Client: The target is a type II toxin-antitoxin system RelE/ParE family toxin from Nocardia, and the binder is an antibody Fv.

Target sequence: MKYAFEFRPAARRSLRAMPQADAIGLLNALTTLGDDPYAVNPAVKPLTGYAGLYRIRYGNYRAVYRVDDGRLVILVVHAGHRREIYRSL

Starting design: VH: EVQLVQSGAEVKKPGSSVKVSCKASGYDFIGYSISWVRQAPGQGLEWMGEILLVLDFTYYAQKFQGRVTITADESTSTAYMELSSLRSEDTAVYYCARVPSFSFNMDYWGQGTLVTVSS VL: NFMLTQPHSVSESPGKTVTISCTRSSGSITSNYVQWYQQRPGSAPTTVIYRNSMRPSGVPDRFSGSIDSSSNSASLTISGLKTEDEADYYCQSGDSSTRVAVFGGGTKLTVL

A model of the two together, with the target as the first chain:
């Protein structure tokens, strides 16, 4: 896998607070980004109003991430329910 | 640069326990799972369990439920597998492997730890 | 859960092509990704295929993976066989609902 994953503490806390099946599903979706985070992916969109941030969806949940091409790292900065994803950014 | 370095070979008596360590380096330890796989002499690979560090969940194969404990120390980037009530059938090479997020792909493997159980 | 069945051994001559099958006993082979590992004697396994058909960096393109949903199986194909390809090969998949990983029984490849 070309990119490594890093998680901010807040993202890790939010993932732990989700229902287990949803957190697992969201992590599985994130893992698909590891070979090429810029490949076409219908679950991925740029995050409106936040340059350089993307979100990936799984069900009613979202993970927000940044791609650091210099370090080859996908940094997960936030996760949460779709209705709350903008609340803590 | 990703490395998983395991503790050395052990010789154990039946009924005792063994604890194998797996020290990770070259990546963010929290961002991945650590899976444990064993291989008896001349046999195939057998999955034992996994610790998913992001969620702090541990999963075990039914065969080992109750005898295996998988833990981790985030401050030292080290995972552990402890197998209790050892029998001669537990003689095997024990591997740790890194797994990206919650996938099943074991992308980097430790060198293996031979555990010999003999009277 | 399910079992993954591989032939016990296969053999083929240098320069030829071999295919190693991996058949899932219950549920669909497409339910989870299939990985393939190579293990040389005395060494830890290494990944040659992940996510059904992806090659890790450093794995030659003569290694390829495929899925056949009609036979409920995965295949590892090695073209242009070399003597260094002589090894044990394991397919592997999992069950996302139980988080259980499953290995095939392994296939010994002999290059004659």
């Amino acid at each position: 896998m070309k990119y490594a994953f890093e998680f901010r503490p807040a993202a890790r806390r939010s993932l732990r607070a989700m229902p287990q099946a949803d957190a697992i599903g969201l992590l599985n979706a994130l893992t698909t980004l590891g070979d090429d985070p810029y490949a076409v992916n219908p679950a991925v969109k740029p995050l409106t109003g936040y340059a350089g941030l993307y979100r990936i969806r799984y069900g009613n949940y979202r993970a927000v991430y940044r791609v650091d091409d210099g370090r080859l790292v996908i940094l997960v900065v936030h996760a949460g329910h779709r209705r709350e994803i903008y609340r803590s950014l | 640069e990703v490395q998983l370095v395991q503790s050395g070979a052990e010789v154990k008596k039946p009924g005792s326990s063994v604890k194998v360590s797996c020290k990770a380096s070259g990546y963010d330890f929290i961002g991945y799972s650590i899976s444990w796989v064993r291989q008896a002499p001349g046999q195939g690979l057998e999955w034992m369990g996994e610790i998913l560090l992001v969620l702090d969940f541990t999963y075990y194969a039914q065969k080992f439920q109750g005898r295996v404990t998988i833990t981790a120390d985030e401050s030292t980037s080290t995972a552990y597998m402890e197998l209790s009530s050892l029998r001669s059938e537990d003689t095997a090479v024990y591997y740790c492997a890194r797994v990206p997020s919650f996938s099943f792909n074991m992308d980097y493997w430790g060198q293996g730890t031979l555990v010999t159980v003999s009277s | 859960n399910f079992m993954l069945t591989q032939p016990h051994s296969v053999s083929e001559s240098p320069g030829k092509t071999v295919t190693i099958s991996c058949t899932r006993s219950s549920g669909s082979i497409t339910s989870n990704y299939v990985q393939w590992y190579q293990q040389r004697p005395g060494s830890a396994p290494t990944t040659v295929i992940y996510r059904n058909s992806m090659r890790p960096s450093g794995v030659p393109d003569r290694f390829s993976g495929s899925i056949d949903s009609s036979s409920n199986s995965a295949s590892l194909t090695i073209s242009g066989l070399k003597t260094e390809d002589e090894a044990d090969y394991y397919c592997q998949s999992g069950d996302s609902s139980t988080r259980v990983a499953v290995f095939g029984g392994g296939t010994k490849l002999t290059v004659l």

How does the design sit?

Consultant: With residues numbered sequentially along each chain, VH V54 and L55 in CDR-H2 cover a largely nonpolar patch that includes target F7, L15, A23 and L27. The loop's backbone hydrogen-bonds to target R12 and R16, and framework VH E74 forms a salt bridge with that same R12. In CDR-H3, VH F102 rests on target I24 and N28, while VL Y50 and R51 engage target D35. All the structures and outcomes here are computed, and none has been checked by experiment.

Client: What does VH L53W do in the first round?

Consultant: Predicted binding is far weaker. This CDR-H2 leucine makes a backbone hydrogen bond to target R12, whereas the tryptophan variant cannot be placed on the target reliably. The large ring may disturb the loop, but there are no dependable new contacts to confirm that.

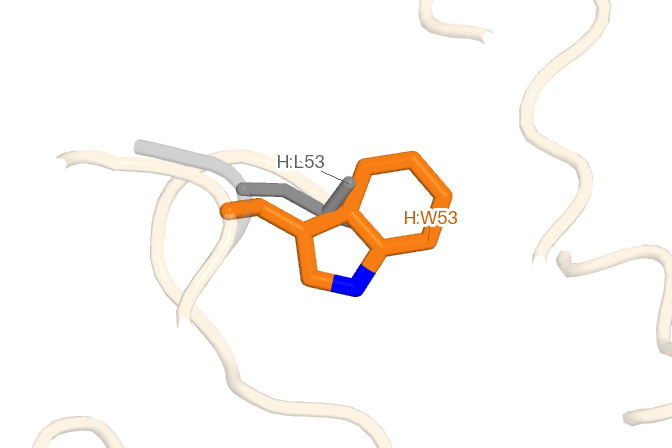
VH L53W, with the old side chain gray and the new one orange; target residues, blue in the close-ups, are too distant to be drawn here. Each close-up shows one of several predicted models, with close polar atoms joined by dashes; the discussion ignores those that don't recur across predictions.

Client: And VL R51I, in CDR-L2?

Consultant: It is a poorer predicted binder than the start. Isoleucine cannot replace the salt bridge to target D35 and lies against target M1 instead. CDR-H3 changes partners too: VH P100 leaves target M1, and VH F102 trades target I24 and N28 for F7. The charge pair may help set the binder's orientation.

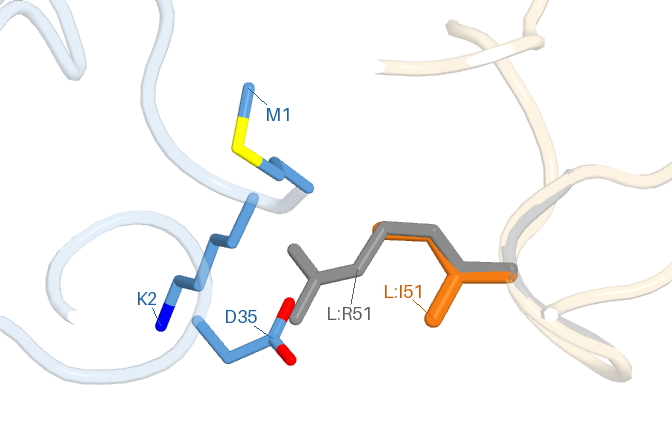
VL R51I near target M1, K2 and D35, with the old binder overlaid on the new pose.

Client: What about VH D28T, in CDR-H1?

Consultant: Predicted binding is about the same. Both side chains lie against target E6, and threonine adds a hydrogen bond to it without evident benefit. The start remains the best design so far.

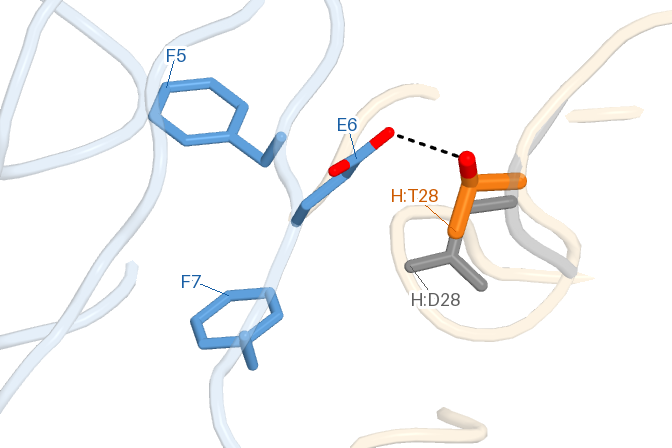
VH D28T beside target F5, E6 and F7.

Client: How does VH D56Q fare in CDR-H2?

Consultant: It leaves predicted binding essentially unchanged and is not kept. Aspartate only grazes target R16, while the longer glutamine settles against it. Meanwhile VH L53 and V54 lose their backbone hydrogen bonds to target R12, so gain and loss may cancel.

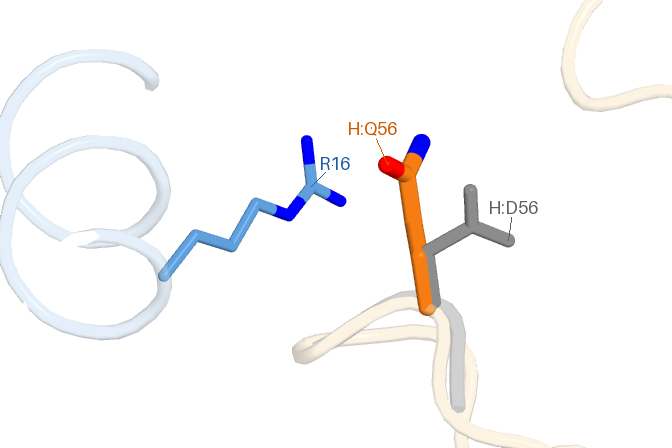
VH D56Q next to target R16.

Client: Further along that loop, what comes of VH Y59A?

Consultant: This is a better predicted binder, and it becomes the best design so far. Tyrosine only brushes target Q20 and I24, and alanine has no lasting target contact. Elsewhere, VH V54 now leans on target R12. The loop may settle differently, though the contacts offer only a thin explanation.

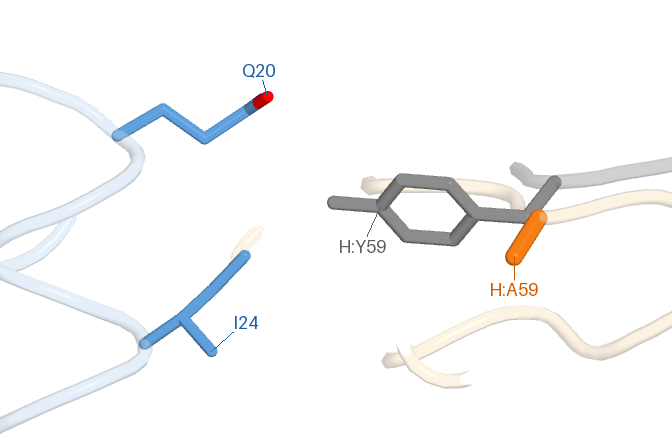
VH Y59A with target Q20 and I24.

Client: With that alanine carried forward, what does VH G31F do?

Consultant: Predicted binding is weaker. The CDR-H1 glycine skims target F5 and F7, and phenylalanine presses on both, plus E6. VH L53 gains a backbone hydrogen bond to target R16, but VH I30 and V54 lose their packing against target R12, as does VH L55 against R16. Filling this space seems to cost the neighbors their fit.

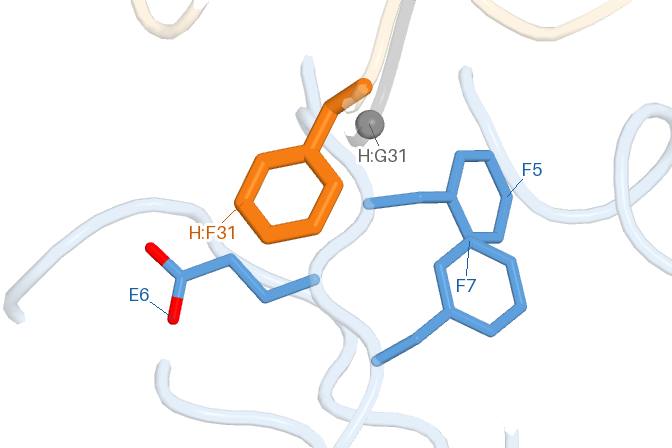
VH G31F alongside target F5, E6 and F7.

Client: And VH F102L, in CDR-H3?

Consultant: That gives a poorer predicted binder, so phenylalanine stays. In this design the ring rests on target L27, while leucine reaches both L27 and N28. Those contacts do not explain the decline.

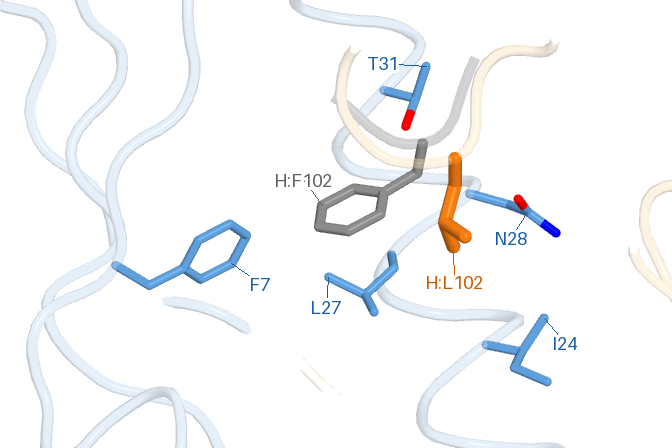
VH F102L among target F7, I24, L27, N28 and T31.

Client: What happens with VL M54I?

Consultant: Predicted binding hardly moves, and methionine stays. Either residue at this CDR-L2 position makes only glancing contact with target D35, which suggests a peripheral site.

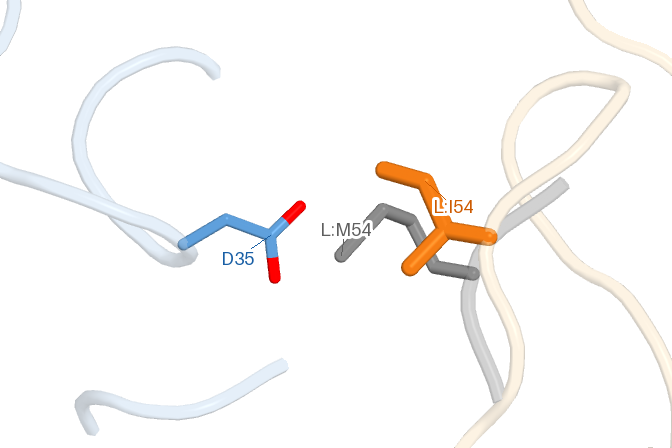
VL M54I near target D35.

Client: How about VH S101L, in CDR-H3?

Consultant: Predicted binding is stronger, and the substitution joins VH Y59A in the best design so far. Serine touches target F5 and makes a backbone hydrogen bond to target T31. Leucine gives up that bond but lies against both target F5 and F7, aromatic rings that plausibly suit a nonpolar partner. CDR-H2 also adjusts: VH L53 and V54 let go of target R12, VH L53 and framework E74 bond to target R16, and VH L55 reaches target I24.

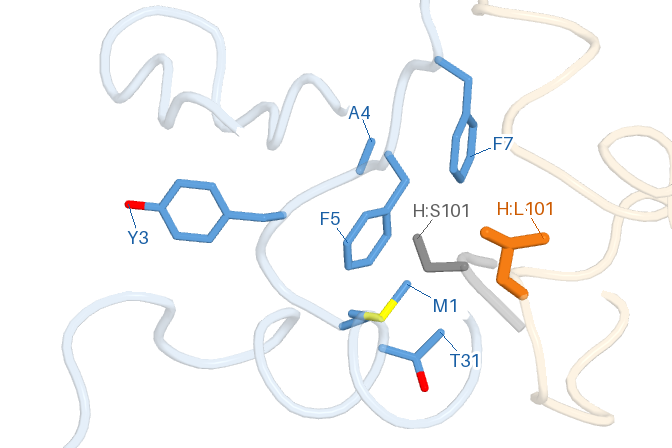
VH S101L with target M1, Y3, A4, F5, F7 and T31.

Client: What does VH V54P do to that design?

Consultant: It makes a poorer predicted binder. Proline keeps valine's contacts with target F7 and L27 and the backbone hydrogen bond to target R16, so no lost contact accounts for it. Its ring may constrain CDR-H2 unfavorably.

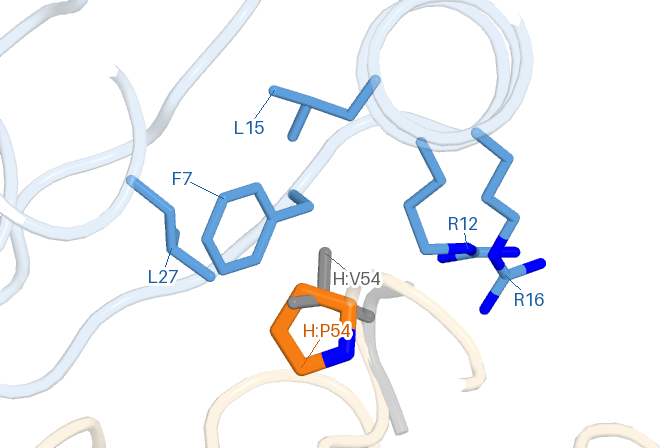
VH V54P amid target F7, R12, L15, R16 and L27.

Client: And VH D28T, now that VH L101 is in place?

Consultant: This time predicted binding is weaker. Threonine replaces a negative charge close to target E6 with a hydrogen bond, which looks favorable locally. Farther away, VH L53 and V54 regain their backbone bonds to target R12, while VH L55 loses target I24. That loss might matter, but the cause is unclear.

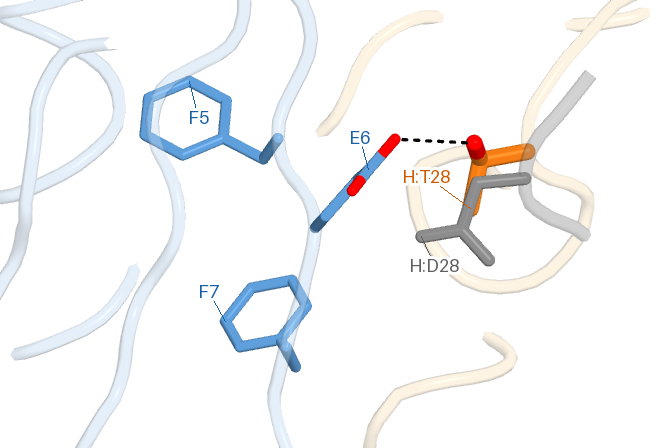
VH D28T shown with target F5, E6 and F7.

Client: What about VH F102L in this same background?

Consultant: Here it is a better predicted binder and becomes the best design so far. Phenylalanine lies along target I24, L27, N28 and T31, on one helix. Leucine keeps I24, L27 and N28 and makes a backbone hydrogen bond to T31. VH L53 and V54 return to target R12, while VH L53 releases target R16 and VH L55 releases target I24. The only difference from the earlier attempt is VH S101L, so the smaller side chain appears to fit better with a leucine next door.

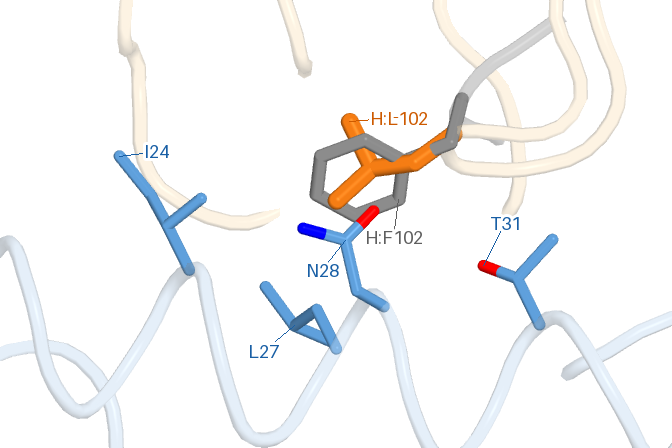
VH F102L against target I24, L27, N28 and T31.

Client: With both leucines kept, how does VH D56N fare?

Consultant: There is little change in predicted binding, and aspartate stays. Both residues only skirt target R16, so the charge seems to contribute little in this design. The backbone hydrogen bond of VH L53 moves from target R12 to R16.

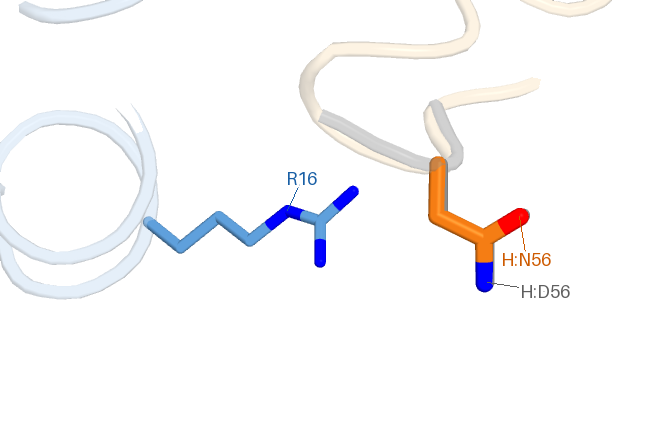
VH D56N beside target R16.

Client: And VH D28S?

Consultant: It is a comparable predicted binder and is not carried forward. Serine still touches target E6 and removes the neighboring negative charge. Together with the threonine rounds, this suggests that the apparent repulsion costs little.

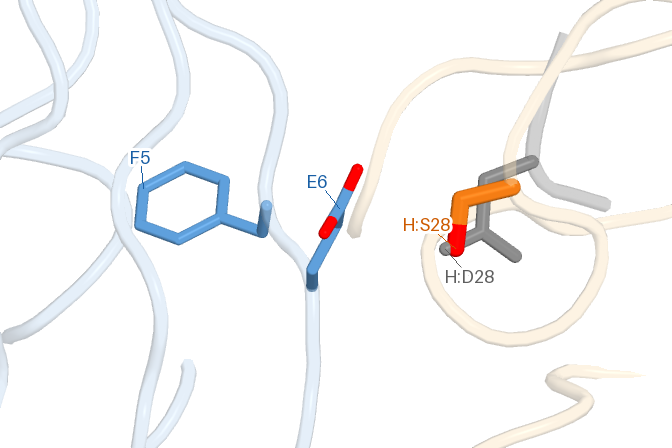
VH D28S near target F5 and E6.

Client: What does VH A59Y do, putting the starting tyrosine back?

Consultant: Predicted binding is stronger, making this the best design so far. Alanine stays clear of the target, and tyrosine just brushes target I24. However, VH L55 regains target I24, and VH L102 now nestles against target T31. VH V54 loses its packing on target R12 and its backbone bond to R16, and VH P100 leaves target M1. Tyrosine probably acts indirectly, and since removing it helps before the CDR-H3 leucines are present, its value seems to depend on that loop.

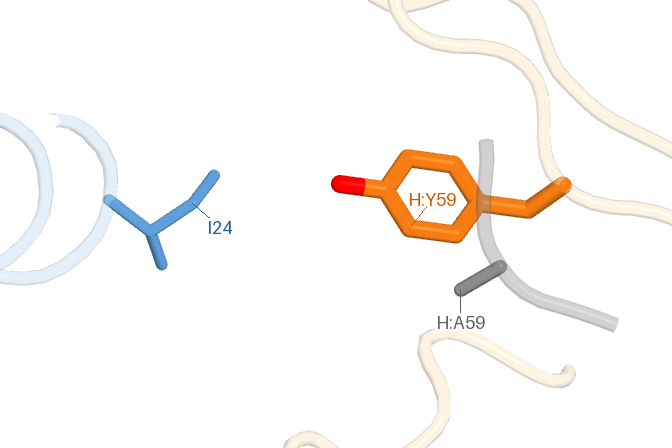
VH A59Y next to target I24.

Client: What comes of VH F57Y, in CDR-H2?

Consultant: Predicted binding stays about level, so phenylalanine remains. Either ring rests on target Q20 and I24, and the hydroxyl adds no evident partner. VH L53, V54 and E74 gain bonds to target R16, while VH D56 loses its salt bridge to that arginine and VH V54 its backbone bond to target R12.

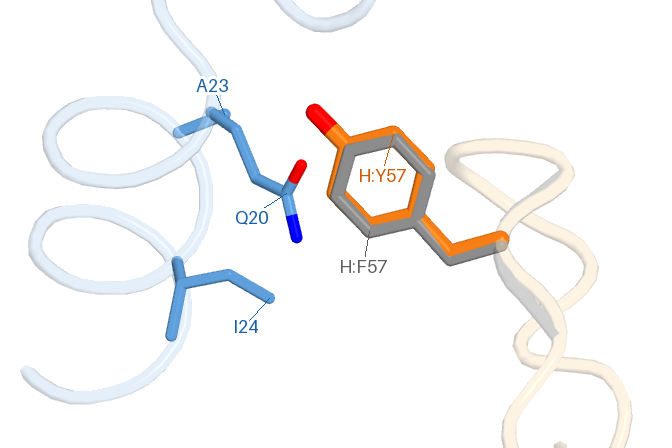
VH F57Y with target Q20, A23 and I24.

Client: Which design is best overall?

Consultant: The one carrying VH S101L/F102L, with VH Y59 restored and VL unchanged. It is a far better predicted binder than the start, and its interface is modelled with confidence.

Final design: VH: EVQLVQSGAEVKKPGSSVKVSCKASGYDFIGYSISWVRQAPGQGLEWMGEILLVLDFTYYAQKFQGRVTITADESTSTAYMELSSLRSEDTAVYYCARVPLLSFNMDYWGQGTLVTVSS VL: NFMLTQPHSVSESPGKTVTISCTRSSGSITSNYVQWYQQRPGSAPTTVIYRNSMRPSGVPDRFSGSIDSSSNSASLTISGLKTEDEADYYCQSGDSSTRVAVFGGGTKLTVL

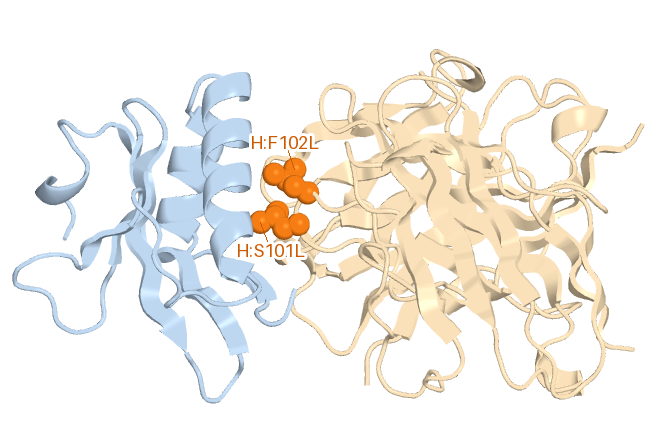
The whole final complex, with the target pale blue, the binder pale orange and the VH S101L/F102L side chains as orange spheres.

Client: So what does this target want from a binder?

Consultant: The predictions favor a nonpolar center with charged partners around it. VH L101 covers target F5, F7 and T31, and VH L102 meets target L27, N28 and T31, although leucine at VH 102 is favored only once VH L101 is present. In CDR-H2, aliphatic VH V54 and L55 cover target F7, L15, A23, I24 and L27, and either phenylalanine or tyrosine serves at VH 57. Tyrosine is preferred to alanine at VH 59 alongside the two CDR-H3 leucines.

Around that center, VL R51 offers a positive charge to target D35, while VH E74 and the CDR-H2 backbone hold target R12. VH D56 pairs with target R16 in the final design, though neutral amides do about as well in earlier backgrounds.

The predictions argue against bulky rings, specifically tryptophan at VH 53 and phenylalanine at VH 31, and also against proline at VH 54 and isoleucine in place of VL R51. They show no gain from removing the charge at VH 28, where serine makes little difference and threonine is neutral or harmful depending on the rest of the design.